Nanobody design against a clostridial tRNA pseudouridine synthase A

Target, tRNA pseudouridine synthase A from Clostridia: MRYKITVEYFGKNYSGWQTQKNGIGIQHVLESALSELLAQPVMVVGSGRTDAGVHAMGQVAHFDAQTPIPPEKIAFAANTVLPEDIKIKSCEPAPPDFHAQYGAKRKTYLYKTYVSRSASPLRDSHYAQIIPPVDIEAMRRSAKALIGKHDFIAFSASGRTVKTTVREIYRLDITENGDEIYFEIEGNGFLYNMVRIIVGTLVYVGKGKLPESITEEMLASGSRVTGGKTFPPQGLYLKDVTYQ

Starting nanobody, numbered sequentially along the chain: QVQLVESGGGPVEAGGSLRLSCAASGRTFIPFAMAWFRQAPGKEREFLSVLFWFLGRQSIADSVKGRFTMSRDPAKITVYLQMNGLKPEDTAVYYCAALSPRSPGSDSDESEYDDWGQGTQVTVSS

Computed backbone of the complex, before any changes:
């Protein structure tokens, strides 16, 4: 039987979704806990990789298993043994042809920042710092060019092992709450580091380091080197993945 | 790969006890299962025990059942092999190994284990 799970994790202590030479991935921990719990090898397939230090509110994955344990009890039991920074939020049966990666229709990312001259230890594991001043309206104007279907090669760190670099962004909202700025980006799929490059470029626009037209220029040229720096992973959250 | 390090070996008199330890060194490690094997002079490597990390389930080879037990310290990510009633026949190099959750075969089959320690010598005198 195939199962669909939604997973929340705090990525600080992990090498991302997959295990790397320098650290353990979220996938390994899930596979190990579920394999022991269900007394069989369990392979966990995620909707997509998250980089080292990136968080998730709603990563989606699937696995196959034969067990008399009801799906809701699988999540509950796994959570009693999983580390405090990884939790299965839900587990439900899925059709045999459900695929967490290939079936994904939309993903939503949230990027959290705070604006301060000095680092905030209480926020630095969950947010990226922006040194003031920053013009939020300039960022909103520049972000408009990114909405829609484009070749996003310029907003990719590598562009590797993909069939196409064309993607569609449906929504990009920039909101503020006190000294905090949030970027919420919804699209049909994202290239490697794409959200972090978008946020970094927009922040450089907001700081006056890049023109507001830089987003249009990057889309037209396909050149990554003219954009802002890739923003830190700890501000990034995979918020939601939908299959409808 | 994880680097596993065994400790606690050494000489002991027959009837005595030893506690072996195995911990990962280097990167952060959260095991799926950890096992002890031993290799006596001139013999093939022998499975002794396995402990599955998350629920703590263990399996002990019949040859040492009742004398050897495994345990773990979750805070230190360390497994132990408590060896009681030691006999000269227990003289061997003792190895710690880690099993991957993706391994399809038997948990007593040494070929299923990807990560190994260097081993620690246990010598039981009569």
């Amino acid at each position: 039987m195939r199962y669909k799970i939604t997973v929340e994790y705090f990525g600080k202590n992990y090498s991302g979704w997959q295990t790397q030479k320098n650290g353990i991935g979220i996938q390994h921990v899930l596979e190990s806990a579920l394999s022991e719990l269900l007394a069989q090898p369990v392979m966990v397939v995620g909707s997509g990789r998250t980089d080292a230090g990136v968080h998730a509110m709603g990563q989606v994955a699937h696995f196959d298993a034969q067990t008399p344990i009801p799906p809701e009890k699988i999540a509950f039991a796994a959570n009693t043994v999983l580390p405090e920074d990884i939790k299965i939020k839900s587990c439900e049966p899925a059709p045999p042809d459900f695929h967490a990666q290939y079936g994904a229709k939309r993903k939503t990312y949230l990027y959290k920042t705070y604006v301060s001259r000095s680092a905030s230890p209480l926020r630095d594991s969950h947010y990226a710092q922006i040194i003031p001043p920053v013009d939020i309206e300039a960022m909103r104007r520049s972000a408009k060019a990114l909405i829609g279907k484009h070749d996003f090669i310029a907003f990719s760190a590598s562009g590797r092992t993909v069939k196409t670099t064309v993607r569609e962004i449906y929504r990009l909202d920039i909101t503020e709450n006190g000294d905090e700025i949030y970027f919420e980006i919804e699209g049909n799929g994202f290239l490697y580091n794409m959200v972090r490059i978008i946020v970094g470029t927009l922040v450089y626009v907001g700081k006056g380091k890049l023109p507001e037209s830089i987003t249009e220029e990057m889309l037209a040229s396909g050149s990554r080197v003219t954009g802002g720096k890739t923003f830190p992973p700890q501000g990034l959250y995979l918020k939601d993945v939908t299959y409808q | 790969q994880v680097q596993l390090v065994e400790s606690g070996g050494g000489p002991v008199e027959a009837g005595g006890s030893l506690r072996l330890s195995c911990a990962a060194s280097g990167r952060t490690f959260i095991p799926f299962a950890m096992a002890w094997f031993r290799q006596a002079p001139g013999k093939e490597r022998e499975f002794l025990s396995v402990l599955f990390w998350f629920l703590g389930r263990q399996s002990i080879a019949d040859s040492v059942k009742g004398r050897f037990t495994m345990s773990r310290d979750p805070a230190k990510i360390t497994v132990y092999l408590q060896m009681n009633g030691l006999k000269p026949e227990d003289t061997a190099v003792y190895y710690c190994a880690a099993l991957s959750p993706r391994s399809p075969g038997s948990d007593s089959d040494e070929s299923e284990y990807d990560d190994w320690g260097q081993g620690t010598q246990v010598t039981v005198s009569s």

Nothing was tested at the bench, and all structures and effects on binding are model predictions.

The first mutant combined F54A in CDR2 with R102P in CDR3, and its predicted binding was weaker than that of the starting baseline. It gave up an aromatic ring and a positive charge, but neither design could be placed reliably on the target, so contacts could not explain the difference.

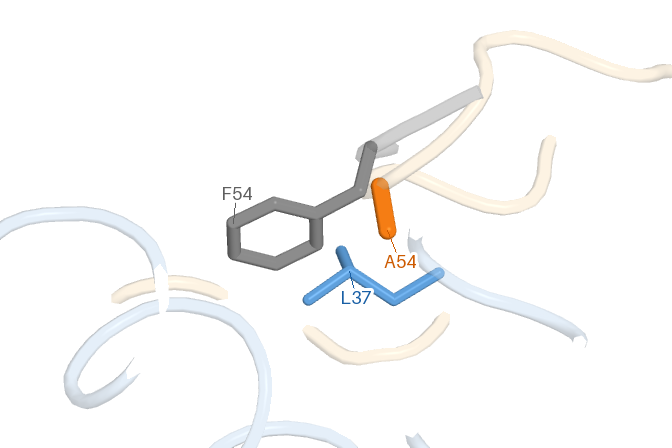
F54A near target L37, with the old binder laid onto the new pose, the old side chain gray, the new one orange and target residues blue. In every panel, a dashed line is a polar contact in that particular model; only those that persist from model to model count as bonds in the text.

With R27W in CDR1 and L55F in CDR2, the nanobody came out far ahead in the prediction. It now had a defined pose. W27 rested against target loop residue N22, while F55 lay against target E36, L37 and V81 and hydrogen-bonded to E36 through its backbone. A phenyl ring plausibly suited the hydrophobic patch where L37 and V81 brought two helices together, although the gain could not be divided between the substitutions. This mutant became the baseline.

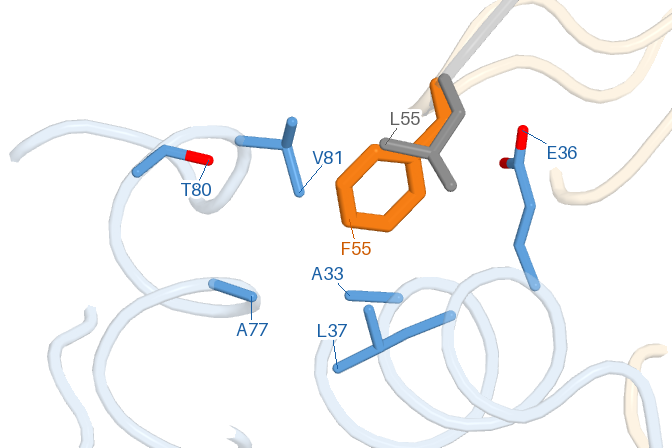
L55F with target A33, E36, L37, A77, T80 and V81.

P104W in CDR3 made predicted binding stronger. The proline had only grazed target P41, whereas the tryptophan spread over S35, A39, Q40 and P41, at the end of a target helix and the loop after it. Binder Q1 also gained a backbone hydrogen bond with target K21. The broad ring apparently outweighed the loss of binder P101's contacts with target H28 and S35 and of binder R102's with target M43. W104 was carried forward.

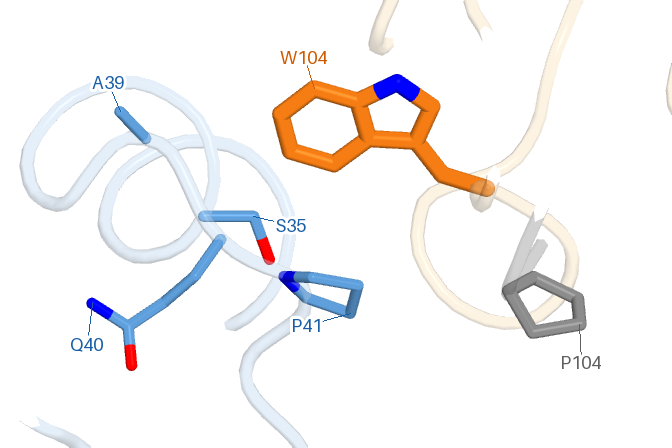
P104W with target S35, A39, Q40 and P41, the old binder laid onto the new pose.

Pairing W53R and F55M in CDR2 left the nanobody far less likely to bind, by the model. No reliable pose remained. W53 had only brushed target E36, so removing the F55 ring from target L37 and V81 was the more obvious suspect, though W53 may have supported the loop's shape.

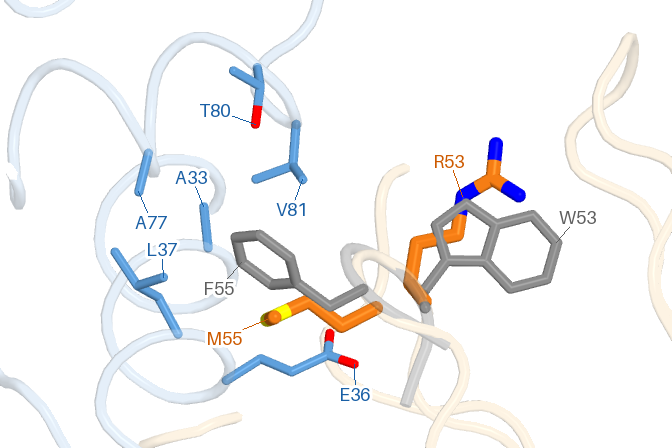
F55M and W53R with target A33, E36, L37, A77, T80 and V81.

Predicted binding was much weaker with F32Y in CDR1 and R102N, and the model could no longer place the binder. F32 had lain along target helix residues S32, S35 and E36, and R102 had formed a salt bridge with target E31. The added hydroxyl may have crowded the helix, and a short, neutral asparagine could not replace the charge pair.

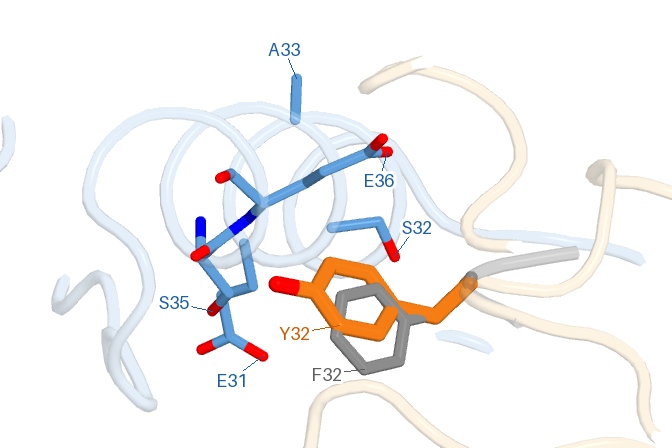
F32Y with target E31, S32, A33, S35 and E36, the mutant laid onto the earlier pose.

The mutant carrying W27M and P101V, the latter in CDR3, fell far behind in the prediction. In the baseline, W27 covered target N22, G23 and I24, and P101 sat against target E31 and S32. Both replacements were hydrophobic, yet the pose dissolved, suggesting that the shape or rigidity of at least one ring mattered.

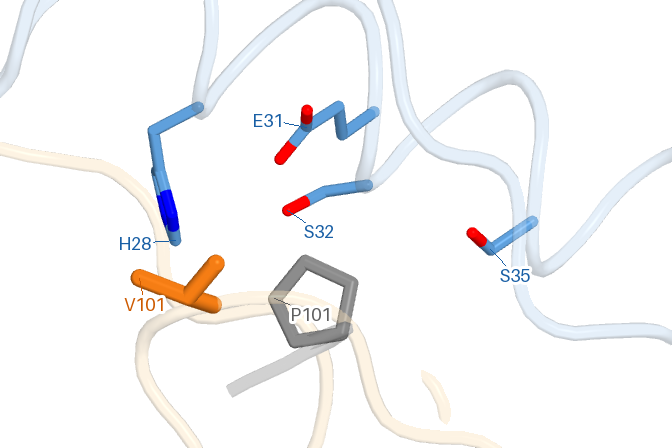
P101V with target H28, E31, S32 and S35, the mutant laid onto the earlier pose.

F52L in CDR2 together with R102L made binding far less likely, by the model, and left no dependable pose. F52 had leaned on target E36. Leucine offered a smaller surface there, and at binder position 102 it had no charge to pair with target E31.

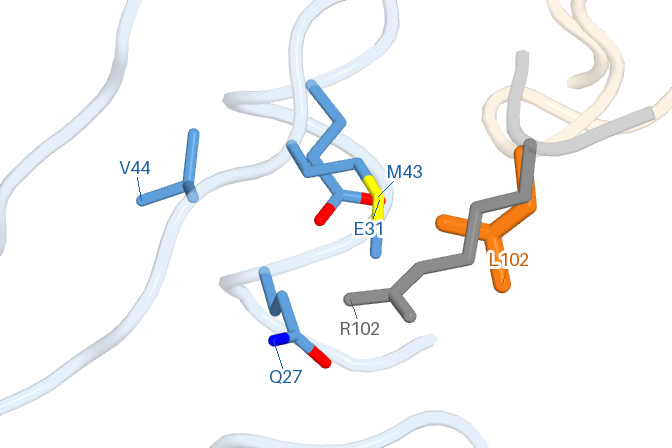
R102L with target Q27, E31, M43 and V44, the mutant laid onto the earlier pose.

For G56L in CDR2 with W104K, predicted binding was much weaker and the placement became uncertain. The G56 backbone had hydrogen-bonded to target E36, possibly in a geometry that a side chain would disturb. Lysine, meanwhile, put a flexible, charged chain where a flat ring had covered the target from S35 to P41.

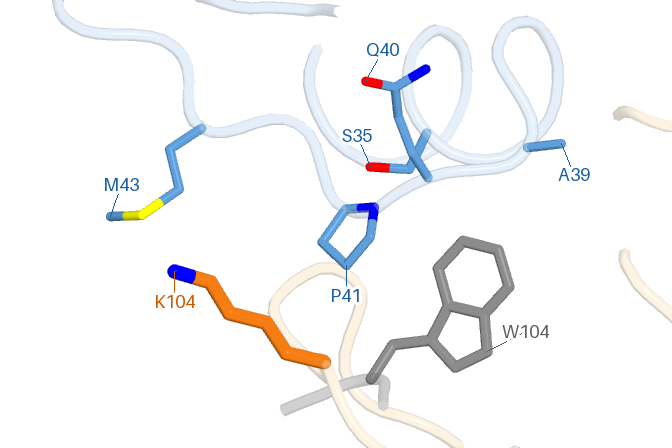
W104K with target S35, A39, Q40, P41 and M43, the mutant laid onto the earlier pose.

I30T in CDR1 plus R102K came out far behind in the prediction. The pose was lost, after a baseline in which the I30 backbone had hydrogen-bonded to target H28 and R102 had paired with target E31. Threonine offered less hydrophobic bulk, and lysine kept the charge without arginine's reach or forked tip. Either could have been responsible.

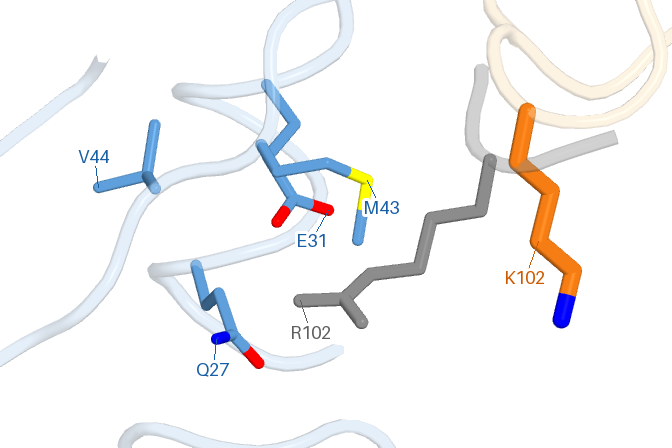
R102K with target Q27, E31, M43 and V44.

Two CDR1 substitutions, I30P and F32L, gave much weaker predicted binding and no settled pose. Proline restricts the backbone and lacks an amide hydrogen, which may have upset the bond to target H28. Leucine at position 32 removed the flat face that had met target S32, S35 and E36.

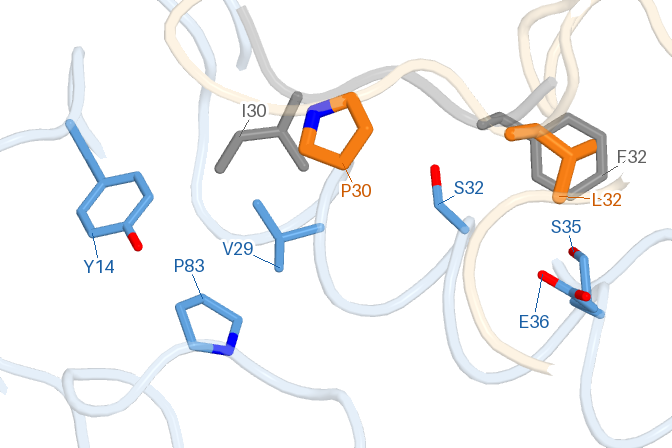
F32L and I30P with target Y14, V29, S32, S35, E36 and P83.

A mutant with I30L and G56Y was far less likely to bind, by the model, which found no convincing placement. Both original residues had bonded through their backbones, to target H28 and E36 respectively. Replacing glycine with a bulky ring was the more drastic change, but leucine's different branching could not be cleared of blame.

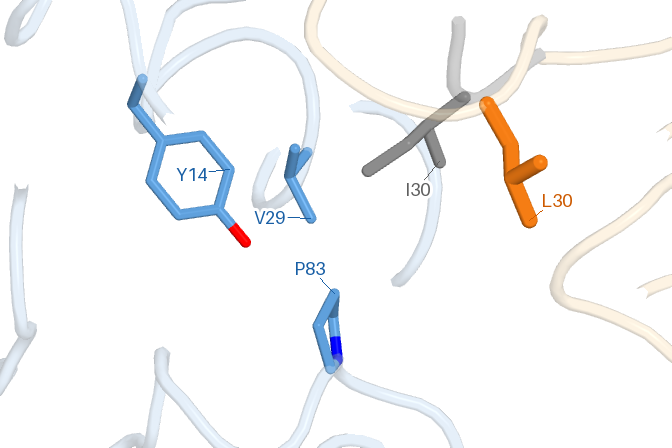
I30L with target Y14, V29 and P83, the mutant laid onto the earlier pose.

On its own, F52V put the nanobody far behind in the prediction. Target E36 had been the only partner of F52, yet shrinking this side chain was enough to lose the pose. The ring may have both shielded E36 and braced the CDR2 loop around it.

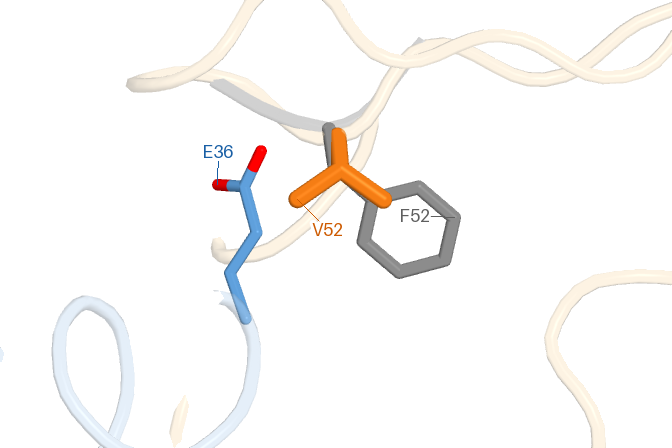
F52V with target E36, the mutant laid onto the earlier pose.

D107N and E112L, both in CDR3, gave stronger predicted binding. Neither position touched the target consistently before or after, so contacts did not explain the gain. Shedding two negative charges might have helped near the target's acidic E31 and E36, but that was conjecture. Both substitutions joined the baseline.

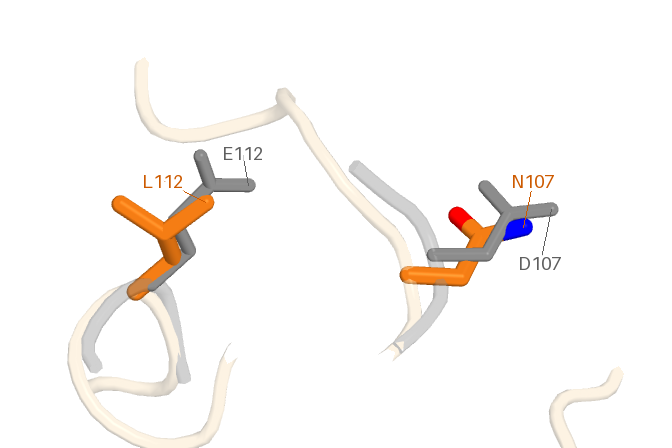
D107N and E112L, with no target residue close enough to be drawn.

The single substitution P101I made predicted binding much weaker. A pose survived, but isoleucine met target H28 instead of E31 and S32. Binder Q1 lost its backbone bond with target K21, and binder R57 its backbone bond to target E36, while binder R102 no longer nestled against target E31. These scattered losses suggested that the compact, rigid proline helped seat the whole nanobody, which would also fit the earlier valine result.

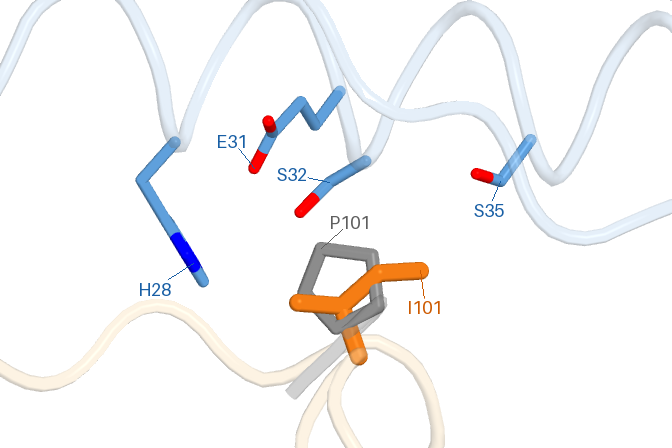
P101I with target H28, E31, S32 and S35.

With T28L and F29R in CDR1, the design came out ahead in the prediction. T28 had grazed target N13 and I24, and L28 made no lasting contact. F29 had only skimmed target I24, whereas R29 lay against target N13 and hydrogen-bonded to its backbone. A long hydrogen-bond donor seemed well suited to this polar loop, although arginine was not tried alone. The pair was kept in the baseline.

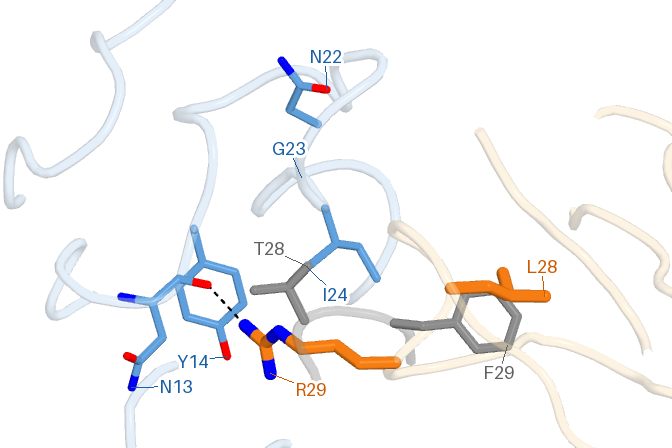
F29R and T28L with target N13, Y14, N22, G23 and I24.

Binding was far less likely, by the model, with F55K and R102K, and the pose was again unresolved. Lysine at position 55 brought a charge to the hydrophobic patch at target L37 and V81. At 102 it replaced an arginine that both lay along target E31 and formed a salt bridge with it. Their separate costs remained unknown.

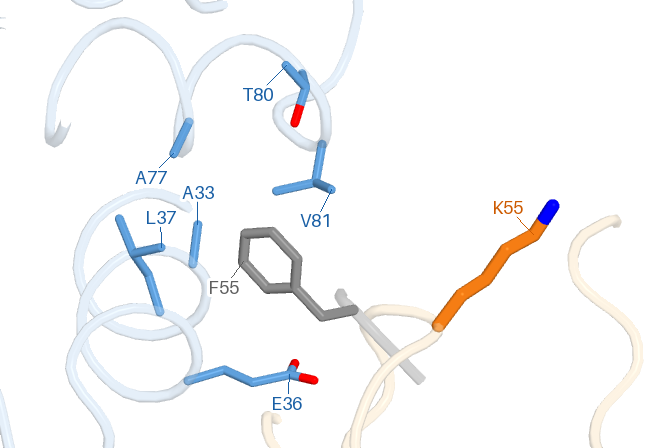
F55K with target A33, E36, L37, A77, T80 and V81, the mutant laid onto the earlier pose.

W27R with W104F left predicted binding about the same. R27 kept the tryptophan's contact with target T19 but not those with G23 and I24, while F104 still covered target S35, A39, Q40 and P41. Binder P101 gained contact with target H28, and binder R57 lost a hydrogen bond to the backbone of target E36. A smaller aromatic thus seemed adequate at 104, and tryptophan dispensable at 27, at least in combination. The baseline was unchanged.

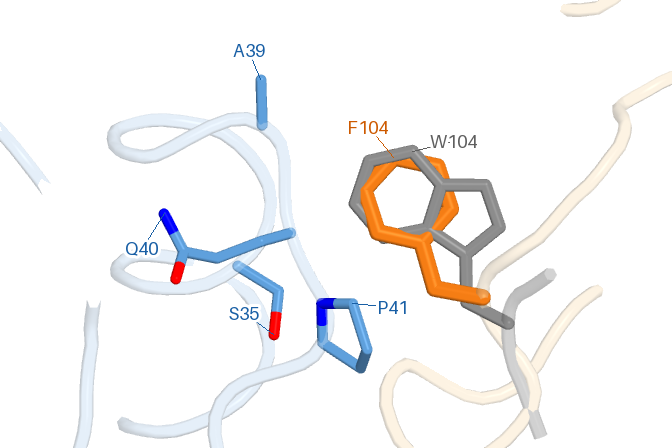
W104F with target S35, A39, Q40 and P41.

The best design carried R27W, T28L, F29R, L55F, P104W, D107N and E112L. It came out far ahead of the start in the prediction, with a confidently modelled interface.

Final nanobody: QVQLVESGGGPVEAGGSLRLSCAASGWLRIPFAMAWFRQAPGKEREFLSVLFWFFGRQSIADSVKGRFTMSRDPAKITVYLQMNGLKPEDTAVYYCAALSPRSWGSNSDESLYDDWGQGTQVTVSS

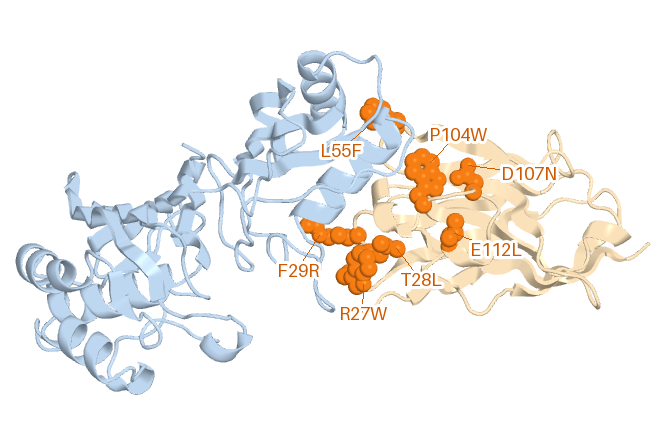
The final complex, with the target pale blue, the binder pale orange and side chains that differ from the start as orange spheres.

Overall, the predictions favored a binder wrapped around the target helix from H28 to L37. Target E36 was the hub, hydrogen-bonded by the backbones of binder residues 54 to 57 and flanked by binder F32 and F52. Binder F54 covered target V29, S32, A33 and V81, and binder F55 reached target L37 and V81. The preferred pattern was phenylalanine at these positions, glycine at 56, proline at 101, arginine at 102 for target E31, and an aromatic at 104 against the target loop around P41. In CDR1, the model favored isoleucine at 30 beside target I24 and H28 and arginine at 29 for target N13, while position 27 appeared more tolerant.

The clearest changes to avoid, each tested alone, were valine at 52 and isoleucine at 101. Every mutant that altered binder I30, F32, F54, F55, G56 or R102 also fell behind in the prediction, even with conservative replacements, but these came in pairs, so the evidence against each was less direct.